Target, a glyoxalase/bleomycin resistance protein/dioxygenase superfamily protein from Ktedonobacterales: MFQIEALDHIGLIVQNVQYSVEWYSSVLGMHPCQACSLSGEKQQSIRVTSGSASIVLFPPSARNKVMPFYGHIAMRLLRTDFERAKEHLQSKRVPFNIVSYPSYDSIYLKDPDGYQIELSTAK

Starting binder, a 118-residue nanobody: QVQLVESGGGLVQPGGSLRLSCVDSRSISDVIIMNWYRQAPGKERELVAALFSRFPSSYADSVKGRFTISRDNAKNTVYLQMRDLKPEDTAVYYCNLFRASEGGSGPWGQGTQVTVSS

Predicted structure:
């Protein structure tokens, strides 16, 4: 019997890794890994992080194509960061929608490849 | 061995200006994200400014409108122009250059101290 400790990361196949690294850093304030080294192979994927949230961005290949799924990736914000995120997304001219639920508020947006992202904060 | 050297810090009065420089021993033409961070005593390192190749620069709310990040590829230098300096800007400033081909940004430099006091 075993226990999963945590979600470690989400892996996404993206059309242009360098573009997506810049997009996640510029638009979502996520940081590319500062001290990552990739053993044996030239850089094929790049991890971006913010706190405990991690996304690993992979290039497409013959077997792995860009295929946005119909779900979404949800990441949590503190309330003060939720308000800052709205202002930031507006300043970056990124389209987004806001939805208010009984227990939380959410911002929905899409990354460059069409992956849907939710930024949520508790009420 | 890659070396990243920050310079241009010093003691300045409130309202003053400084320009920080970050020089890399290698060409910076392939750097896709250039960052300035700062760390005040007893605080965590915070992002101050980021320069991208494909997107507008980003700034922390506390420095927006007062600081400008820029690059000069011919001199392998990244700049942080700081204007209207305030005591809360007192910190050690670090630059950080991200190259996609290396999958990382390398180790931190020593930083440059900025002290704003009357």
């Amino acid at each position: 019997m075993f226990q999963i400790e945590a979600l470690d990361h989400i892996g996404l196949i993206v059309q242009n890794v360098q573009y997506s690294v810049e997009w996640y850093s510029s638009v979502l304030g996520m940081h590319p890994c500062q001290a990552c080294s990739l053993s044996g192979e030239k850089q094929q994927s790049i991890r971006v992080t913010s706190g405990s949230a991690s996304i690993v961005l992979f290039p497409p290949s013959a077997r792995n194509k860009v295929m946005p799924f119909y779900g979404h990736i949800a990441m949590r914000l503190l309330r003060t960061d939720f308000e800052r995120a709205k202002e930031h997304l507006q300043s970056k001219r990124v389209p987004f929608n806001i939805v208010s639920y009984p227990s939380y508020d959410s911002i929905y947006l899409k990354d460059p490849d069409g992956y849907q992202i939710e930024l949520s904060t508790a009420k | 061995q890659v070396q990243l050297v920050e310079s241009g810090g010093g003691l300045v009065q409130p309202g003053g200006s400084l320009r920080l420089s970050c020089v890399d021993s290698r060409s910076i033409s392939d750097v896709i994200i250039m960052n300035w961070y700062r760390q005040a005593p007893g605080k965590e390192r915070e992002l101050v400014a980021a320069l991208f190749s494909r997107f507008p620069s980003s700034y922390a709310d506390s420095v927006k409108g007062r600081f400008t990040i820029s690059r000069d590829n011919a001199k392998n230098t990244v700049y942080l122009q700081m204007r209207d300096l305030k005591p809360e800007d007192t910190a050690v400033y670090y630059c950080n250059l991200f190259r996609a081909s290396e999958g990382g940004s390398g180790p931190w430099g020593q930083g440059t101290q900025v002290t704003v006091s009357s």

The site spans a target helix from Q18 to S26, a loop carrying H31 to Q34, the strand residue I46, and the helical residues R84 and K92. Numbering is sequential along each chain and follows no antibody scheme. All structures and binding effects here are computed estimates that await experimental testing. Each design is made from the template, meaning the best design so far.

## Design 1

Q: Binder F52, in CDR2, rests against target E22, S25 and S26. Does F to Y at position 52 make a better binder?

A: No, it is predicted to be no different, and the template stays. Y52 adds hydrogen bonds to target S25 and S26, while binder Y37 loses one to target Q34. The gains and loss may offset each other.

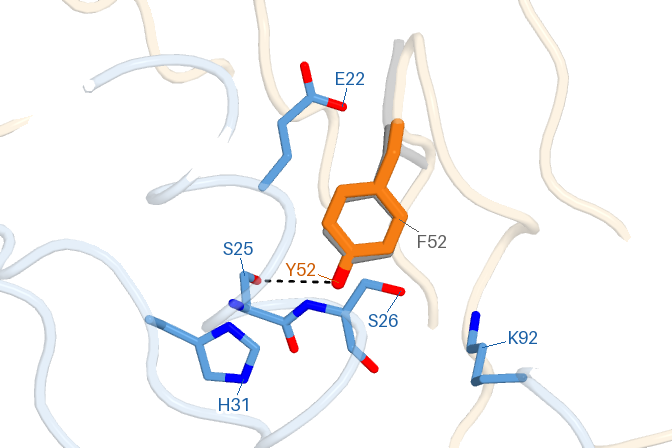
F to Y at position 52 near target E22, S25 and S26, with the old side chain gray, the new one orange and target residues blue. Throughout, dashed lines are the polar contacts of just the one model drawn; only those that persist from model to model count as bonds in the text.

## Design 2

Q: Binder A100, in CDR3, touches target Q18. Where does A to Q at position 100 land relative to the template?

A: On par in the prediction, so it is not kept. Q100 hydrogen-bonds to target Q18 and the Q44 backbone and reaches I46. These bonds may only repay the cost of taking polar groups out of water.

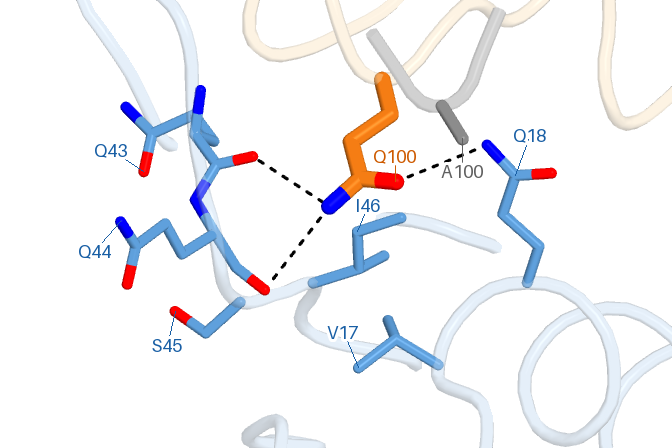
A to Q at position 100, with target Q18, Q44 and I46.

## Design 3

Q: Binder I33, in CDR1, contacts target E22 and P32. In CDR2, the S53 and R54 backbones bond to target E22, and R54 also salt-bridges to it and lies against Y19. Do I to Y at position 33, S to N at position 53 and R to Y at position 54 tighten or loosen the modelled complex?

A: They loosen it and are dropped. Y33 hydrogen-bonds to target S25 and H31, and N53 and Y54 keep the backbone bonds. However, the salt bridge goes, as do bonds from binder P56 and S58 to target K92. The larger side chains may shift CDR2, though no single mutation can be blamed.

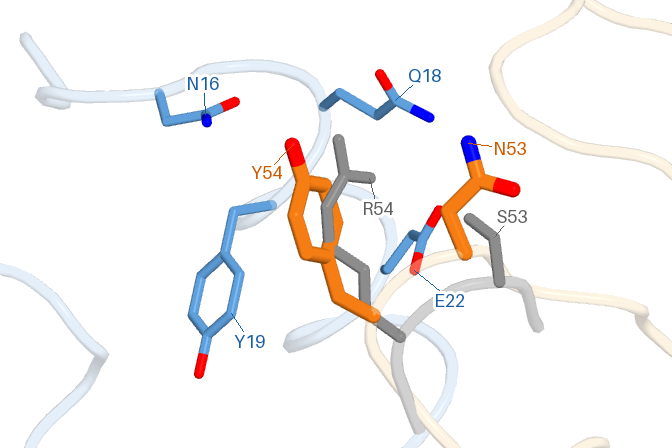
R to Y at position 54 and S to N at position 53, with target Q18, Y19 and E22.

## Design 4

Q: Binder I33 meets target E22 and P32, F55 in CDR2 nestles among target Y19, E22, W23 and S26, and G106 in CDR3 grazes target Q34. Good or bad for binding: I to L at position 33, F to P at position 55 and G to R at position 106?

A: Very bad, by prediction, and the template stays. No reliable bound structure emerges, so the new contacts are unknown. Proline removes a well-surrounded aromatic ring and constrains the backbone, a plausible cause that this design does not isolate.

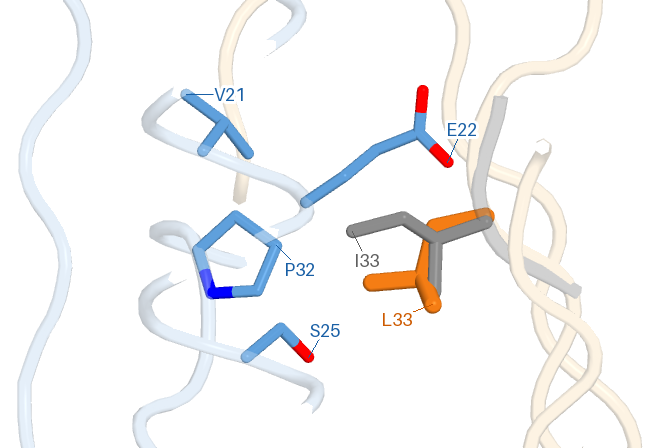
I to L at position 33, laid onto the template's pose, with target V21, E22, S25 and P32.

## Design 5

Q: The ring of binder F52 covers target E22, S25 and S26. Would you expect F to K at position 52 to help the binder engage?

A: No, it should hinder engagement severely, and it is discarded. The binder cannot be placed with confidence. Although target E22 offers an opposite charge, a flexible lysine probably cannot replace a broad ring against this helix.

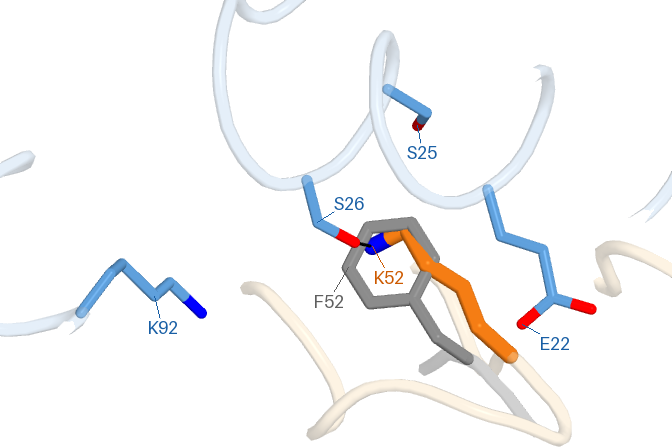
F to K at position 52, with target E22, S25 and S26.

## Design 6

Q: Binder G106 makes only glancing contact with target Q34. Does G to N at position 106 make a better binder?

A: No, predicted binding is about the same, and glycine stays. N106 also just brushes target Q34, suggesting that this position lies at the fringe of the interface.

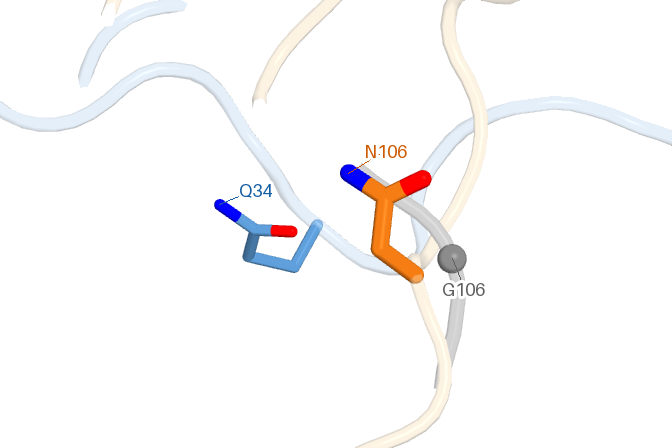
G to N at position 106, with target Q34.

## Design 7

Q: Binder I33 contacts target E22 and P32, R54 salt-bridges to target E22, and G103 in CDR3 skims target C33 and C36. Where does a design with I to V at position 33, R to K at position 54 and G to D at position 103 land?

A: Below the template in the prediction, so it is dropped. V33 makes only faint contact, K54 lacks the salt bridge, and D103 finds no stable partner. Binder Y37 and W108 also let go of target Q34. Any of these losses could contribute.

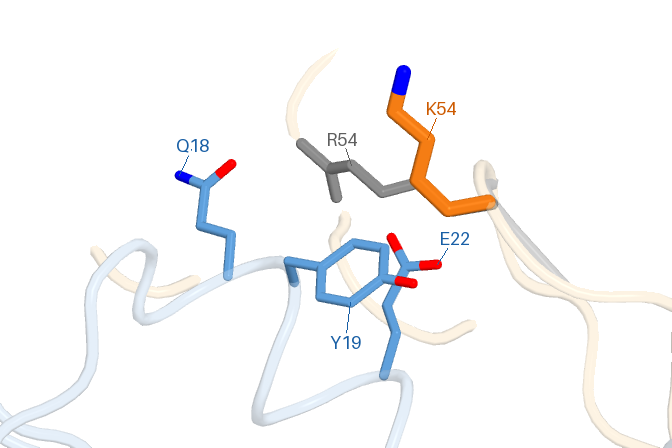
R to K at position 54, with target Q18, Y19 and E22.

## Design 8

Q: Binder I32 in CDR1 touches target Q18 and E22, S58 bonds to target K92, and F98 in CDR3 lies against target P32 and I46. Do I to Y at position 32, S to Q at position 58 and F to I at position 98 tighten or loosen the modelled complex?

A: They loosen it greatly, and none is kept. There is no dependable structure to inspect. Crowding at position 32 or loss of the ring at 98 might be responsible, but the effects cannot be separated.

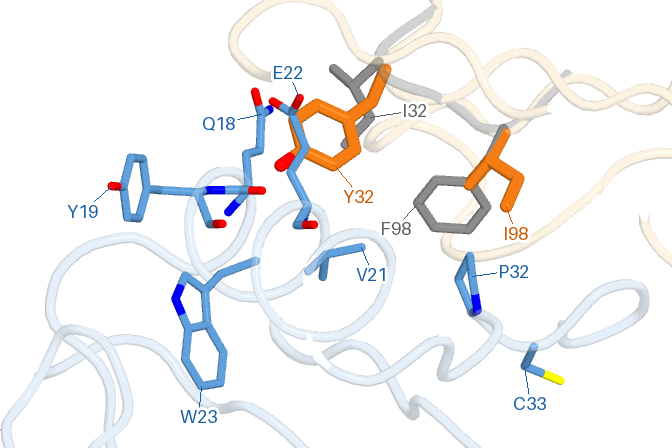
I to Y at position 32 and F to I at position 98, laid onto the template's pose, with target Q18, E22 and P32.

## Design 9

Q: Binder F52 lies on the target helix, the P56 backbone in CDR2 bonds to target K92, and G104 in CDR3 grazes target C33 and Q34. Good or bad for binding: F to Y at position 52, P to G at position 56 and G to Y at position 104?

A: Good, by prediction, and this becomes the template. Y52 hydrogen-bonds to target S25, while Y104 settles against target P32 and Q34 and bonds to the P32 backbone. G56 has no lasting contact, and binder S58 loses its bond to target K92. Since Y52 alone changes little, the gain probably comes from Y104 covering the target loop, G56 freeing CDR2, or the combination.

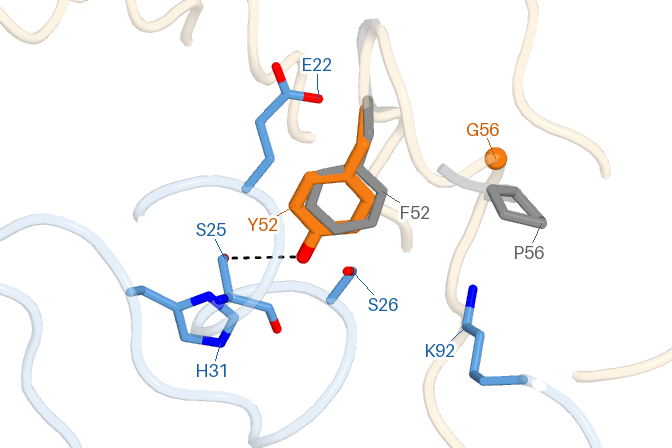
F to Y at position 52 and P to G at position 56, with target E22, S25, S26 and K92.

## Design 10

Q: Binder F98 spans target P32 and I46. Would you expect F to L at position 98 to help engagement?

A: No, it should hinder it greatly, so F98 stays. L98 touches target P32 but no longer I46, and binder Y104 loses its bond to the target P32 backbone. This hydrophobic patch seems to need the ring's reach, which may also steady CDR3.

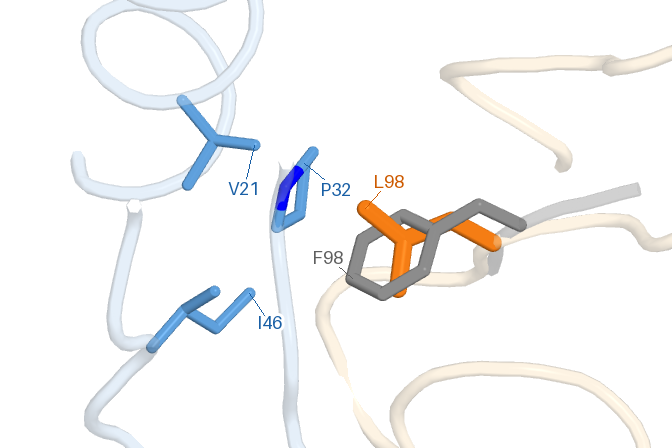
F to L at position 98, with target V21, P32 and I46.

## Design 11

Q: Binder Y52 covers target E22, S25 and S26 and hydrogen-bonds to S25. Does Y to K at position 52 make a better binder?

A: No, a far worse one is predicted, and Y52 stays. K52 still bonds to target S25 but leaves S26. Elsewhere, the salt bridge from binder framework D61 to target R84 breaks, while binder S101 gains a backbone bond to target Q43. As in design 5, the likely problem is trading a flat ring for a charged chain.

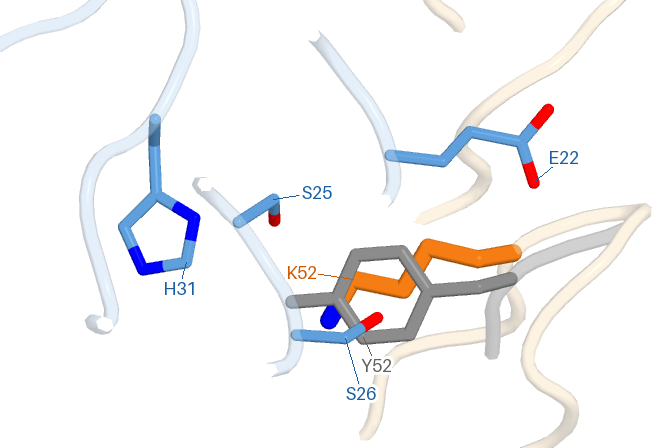
Y to K at position 52, with target E22, S25 and S26.

## Design 12

Q: Binder R54 lies against target Y19 and salt-bridges to E22. Where does R to K at position 54, on its own, land relative to the template?

A: On par, as computed, and R54 stays. K54 loses the salt bridge but keeps contact with target Y19 and E22, including the backbone bond. The bridge thus seems dispensable, which hints that design 7 suffers from its other mutations, although its template differs.

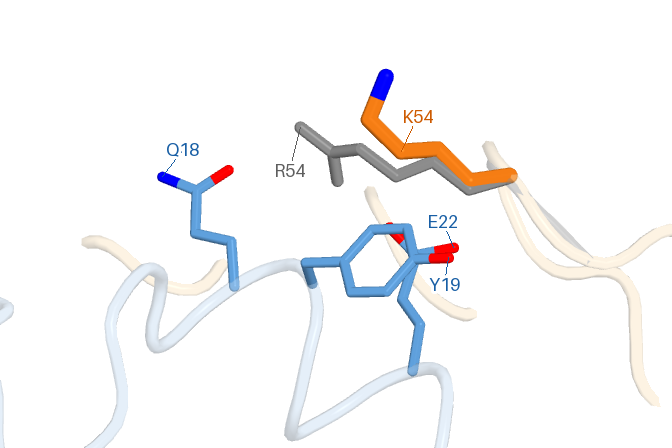
R to K at position 54, beside target Q18, Y19 and E22.

## Design 13

Q: Binder F55 sits among target Y19, E22, W23 and S26, the S57 backbone in CDR2 bonds to target K92, and G103 now skims target S37. Do F to L at position 55, S to K at position 57 and G to E at position 103 tighten or loosen the modelled complex?

A: They loosen it greatly and are discarded. L55 gains a backbone bond to target E22 but loses S26, K57 only grazes target K92, and E103 brushes target L38 and E41. Binder Y104 also parts from target P32. Contacts gained elsewhere apparently cannot make up for these losses, and no one mutation is isolated as the cause.

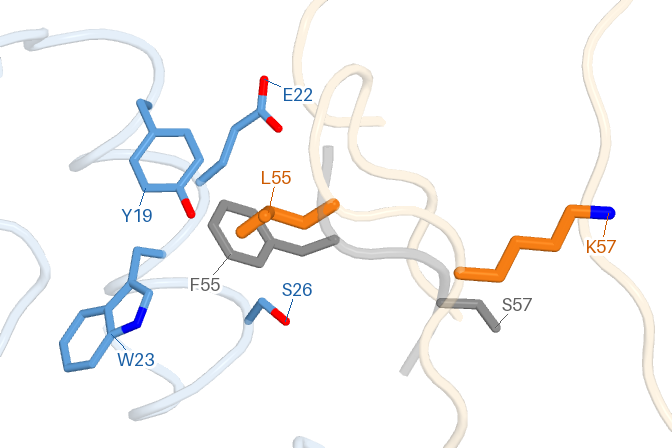
F to L at position 55 and S to K at position 57, with target Y19, E22, W23 and S26.

## Design 14

Q: Target Y19, E22, W23 and S26 surround binder F55. Would you expect F to Y at position 55 to help engagement?

A: No, it should hinder it, so F55 stays. Y55 gains a backbone bond to target K92 but loses Y19, and binder Y52 slips off target E22. The added hydroxyl probably forces the ring to shift in a snug site.

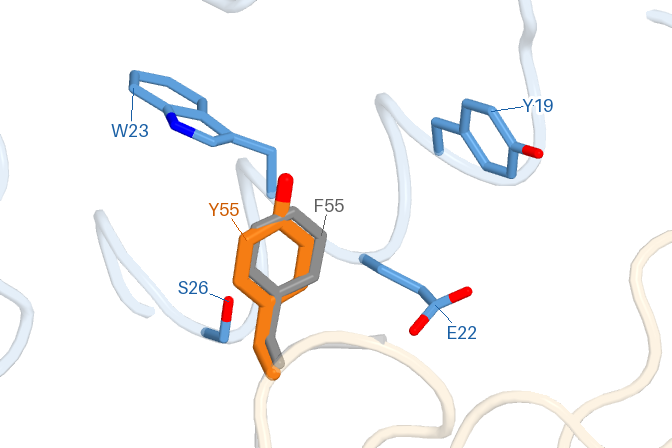
F to Y at position 55, with target Y19, E22, W23 and S26.

## Design 15

Q: Binder S58, in CDR2, now scarcely reaches target K92. Good or bad for binding: S to N at position 58?

A: Good, by prediction, and this becomes the template. N58 rests on target S26 and hydrogen-bonds to both its backbone and K92. The longer side chain, whose amide can donate and accept hydrogen bonds, seems well suited to bridging the two.

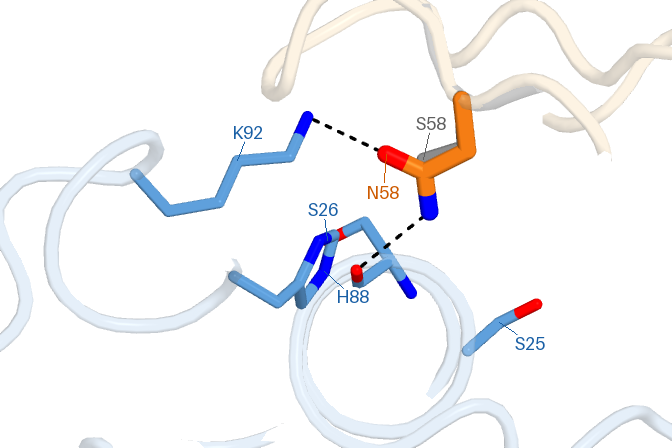
S to N at position 58, with target S26, H88 and K92.

## Design 16

Q: Binder Y52 lies over target E22, S25 and S26 and hydrogen-bonds to S25. Does Y to F at position 52 make a better binder?

A: No, predicted binding is no different, and Y52 stays. F52 gives up the hydrogen bonds and target E22 but still covers S25 and S26, while binder F55 gains a backbone bond to target S26. As in design 1, the hydroxyl appears optional.

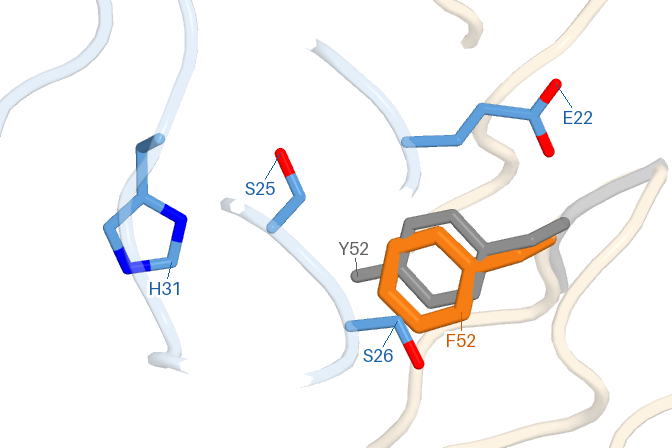
Y to F at position 52, with target E22, S25 and S26.

## What this target wants

The best design overall is design 15: QVQLVESGGGLVQPGGSLRLSCVDSRSISDVIIMNWYRQAPGKERELVAALYSRFGSNYADSVKGRFTISRDNAKNTVYLQMRDLKPEDTAVYYCNLFRASEGYSGPWGQGTQVTVSS

It carries F to Y at position 52, P to G at position 56, S to N at position 58 and G to Y at position 104. It is predicted to bind far better than the starting nanobody, with a confidently modelled interface.

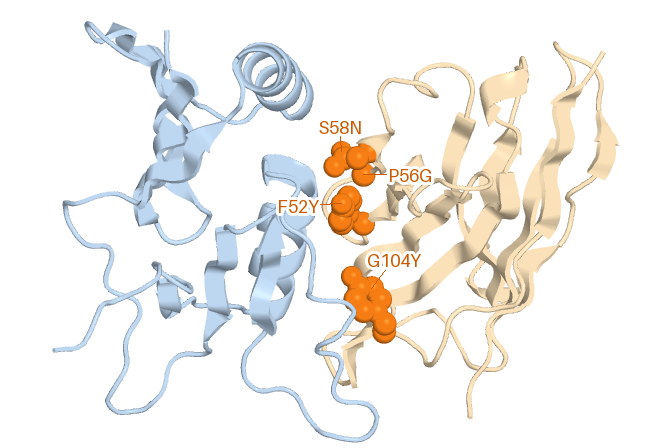
The whole final complex, with the target pale blue, the binder pale orange and side chains that differ from the start as orange spheres.

The predictions favor an interface built on aromatic rings. Binder position 52 takes F or Y against target S25 and S26, position 55 prefers F beside target Y19 and W23, and position 98 prefers F to span target P32 and I46. Binder Y104 on the target loop and G56 in CDR2 are favored as part of a combination, with their separate shares unknown.

Among polar contacts, the predictions favor N at binder position 58, linking target S26 and K92. Binder position 54 accepts R or K beside target E22, and extra hydrogen bonds from positions 52 or 100 bring no clear gain. The predictions argue against lysine at 52, tyrosine at 55 and leucine at 98. Replacing binder I33 or removing the aromatic ring at 55 also calls for caution, though that evidence comes only from combined mutations.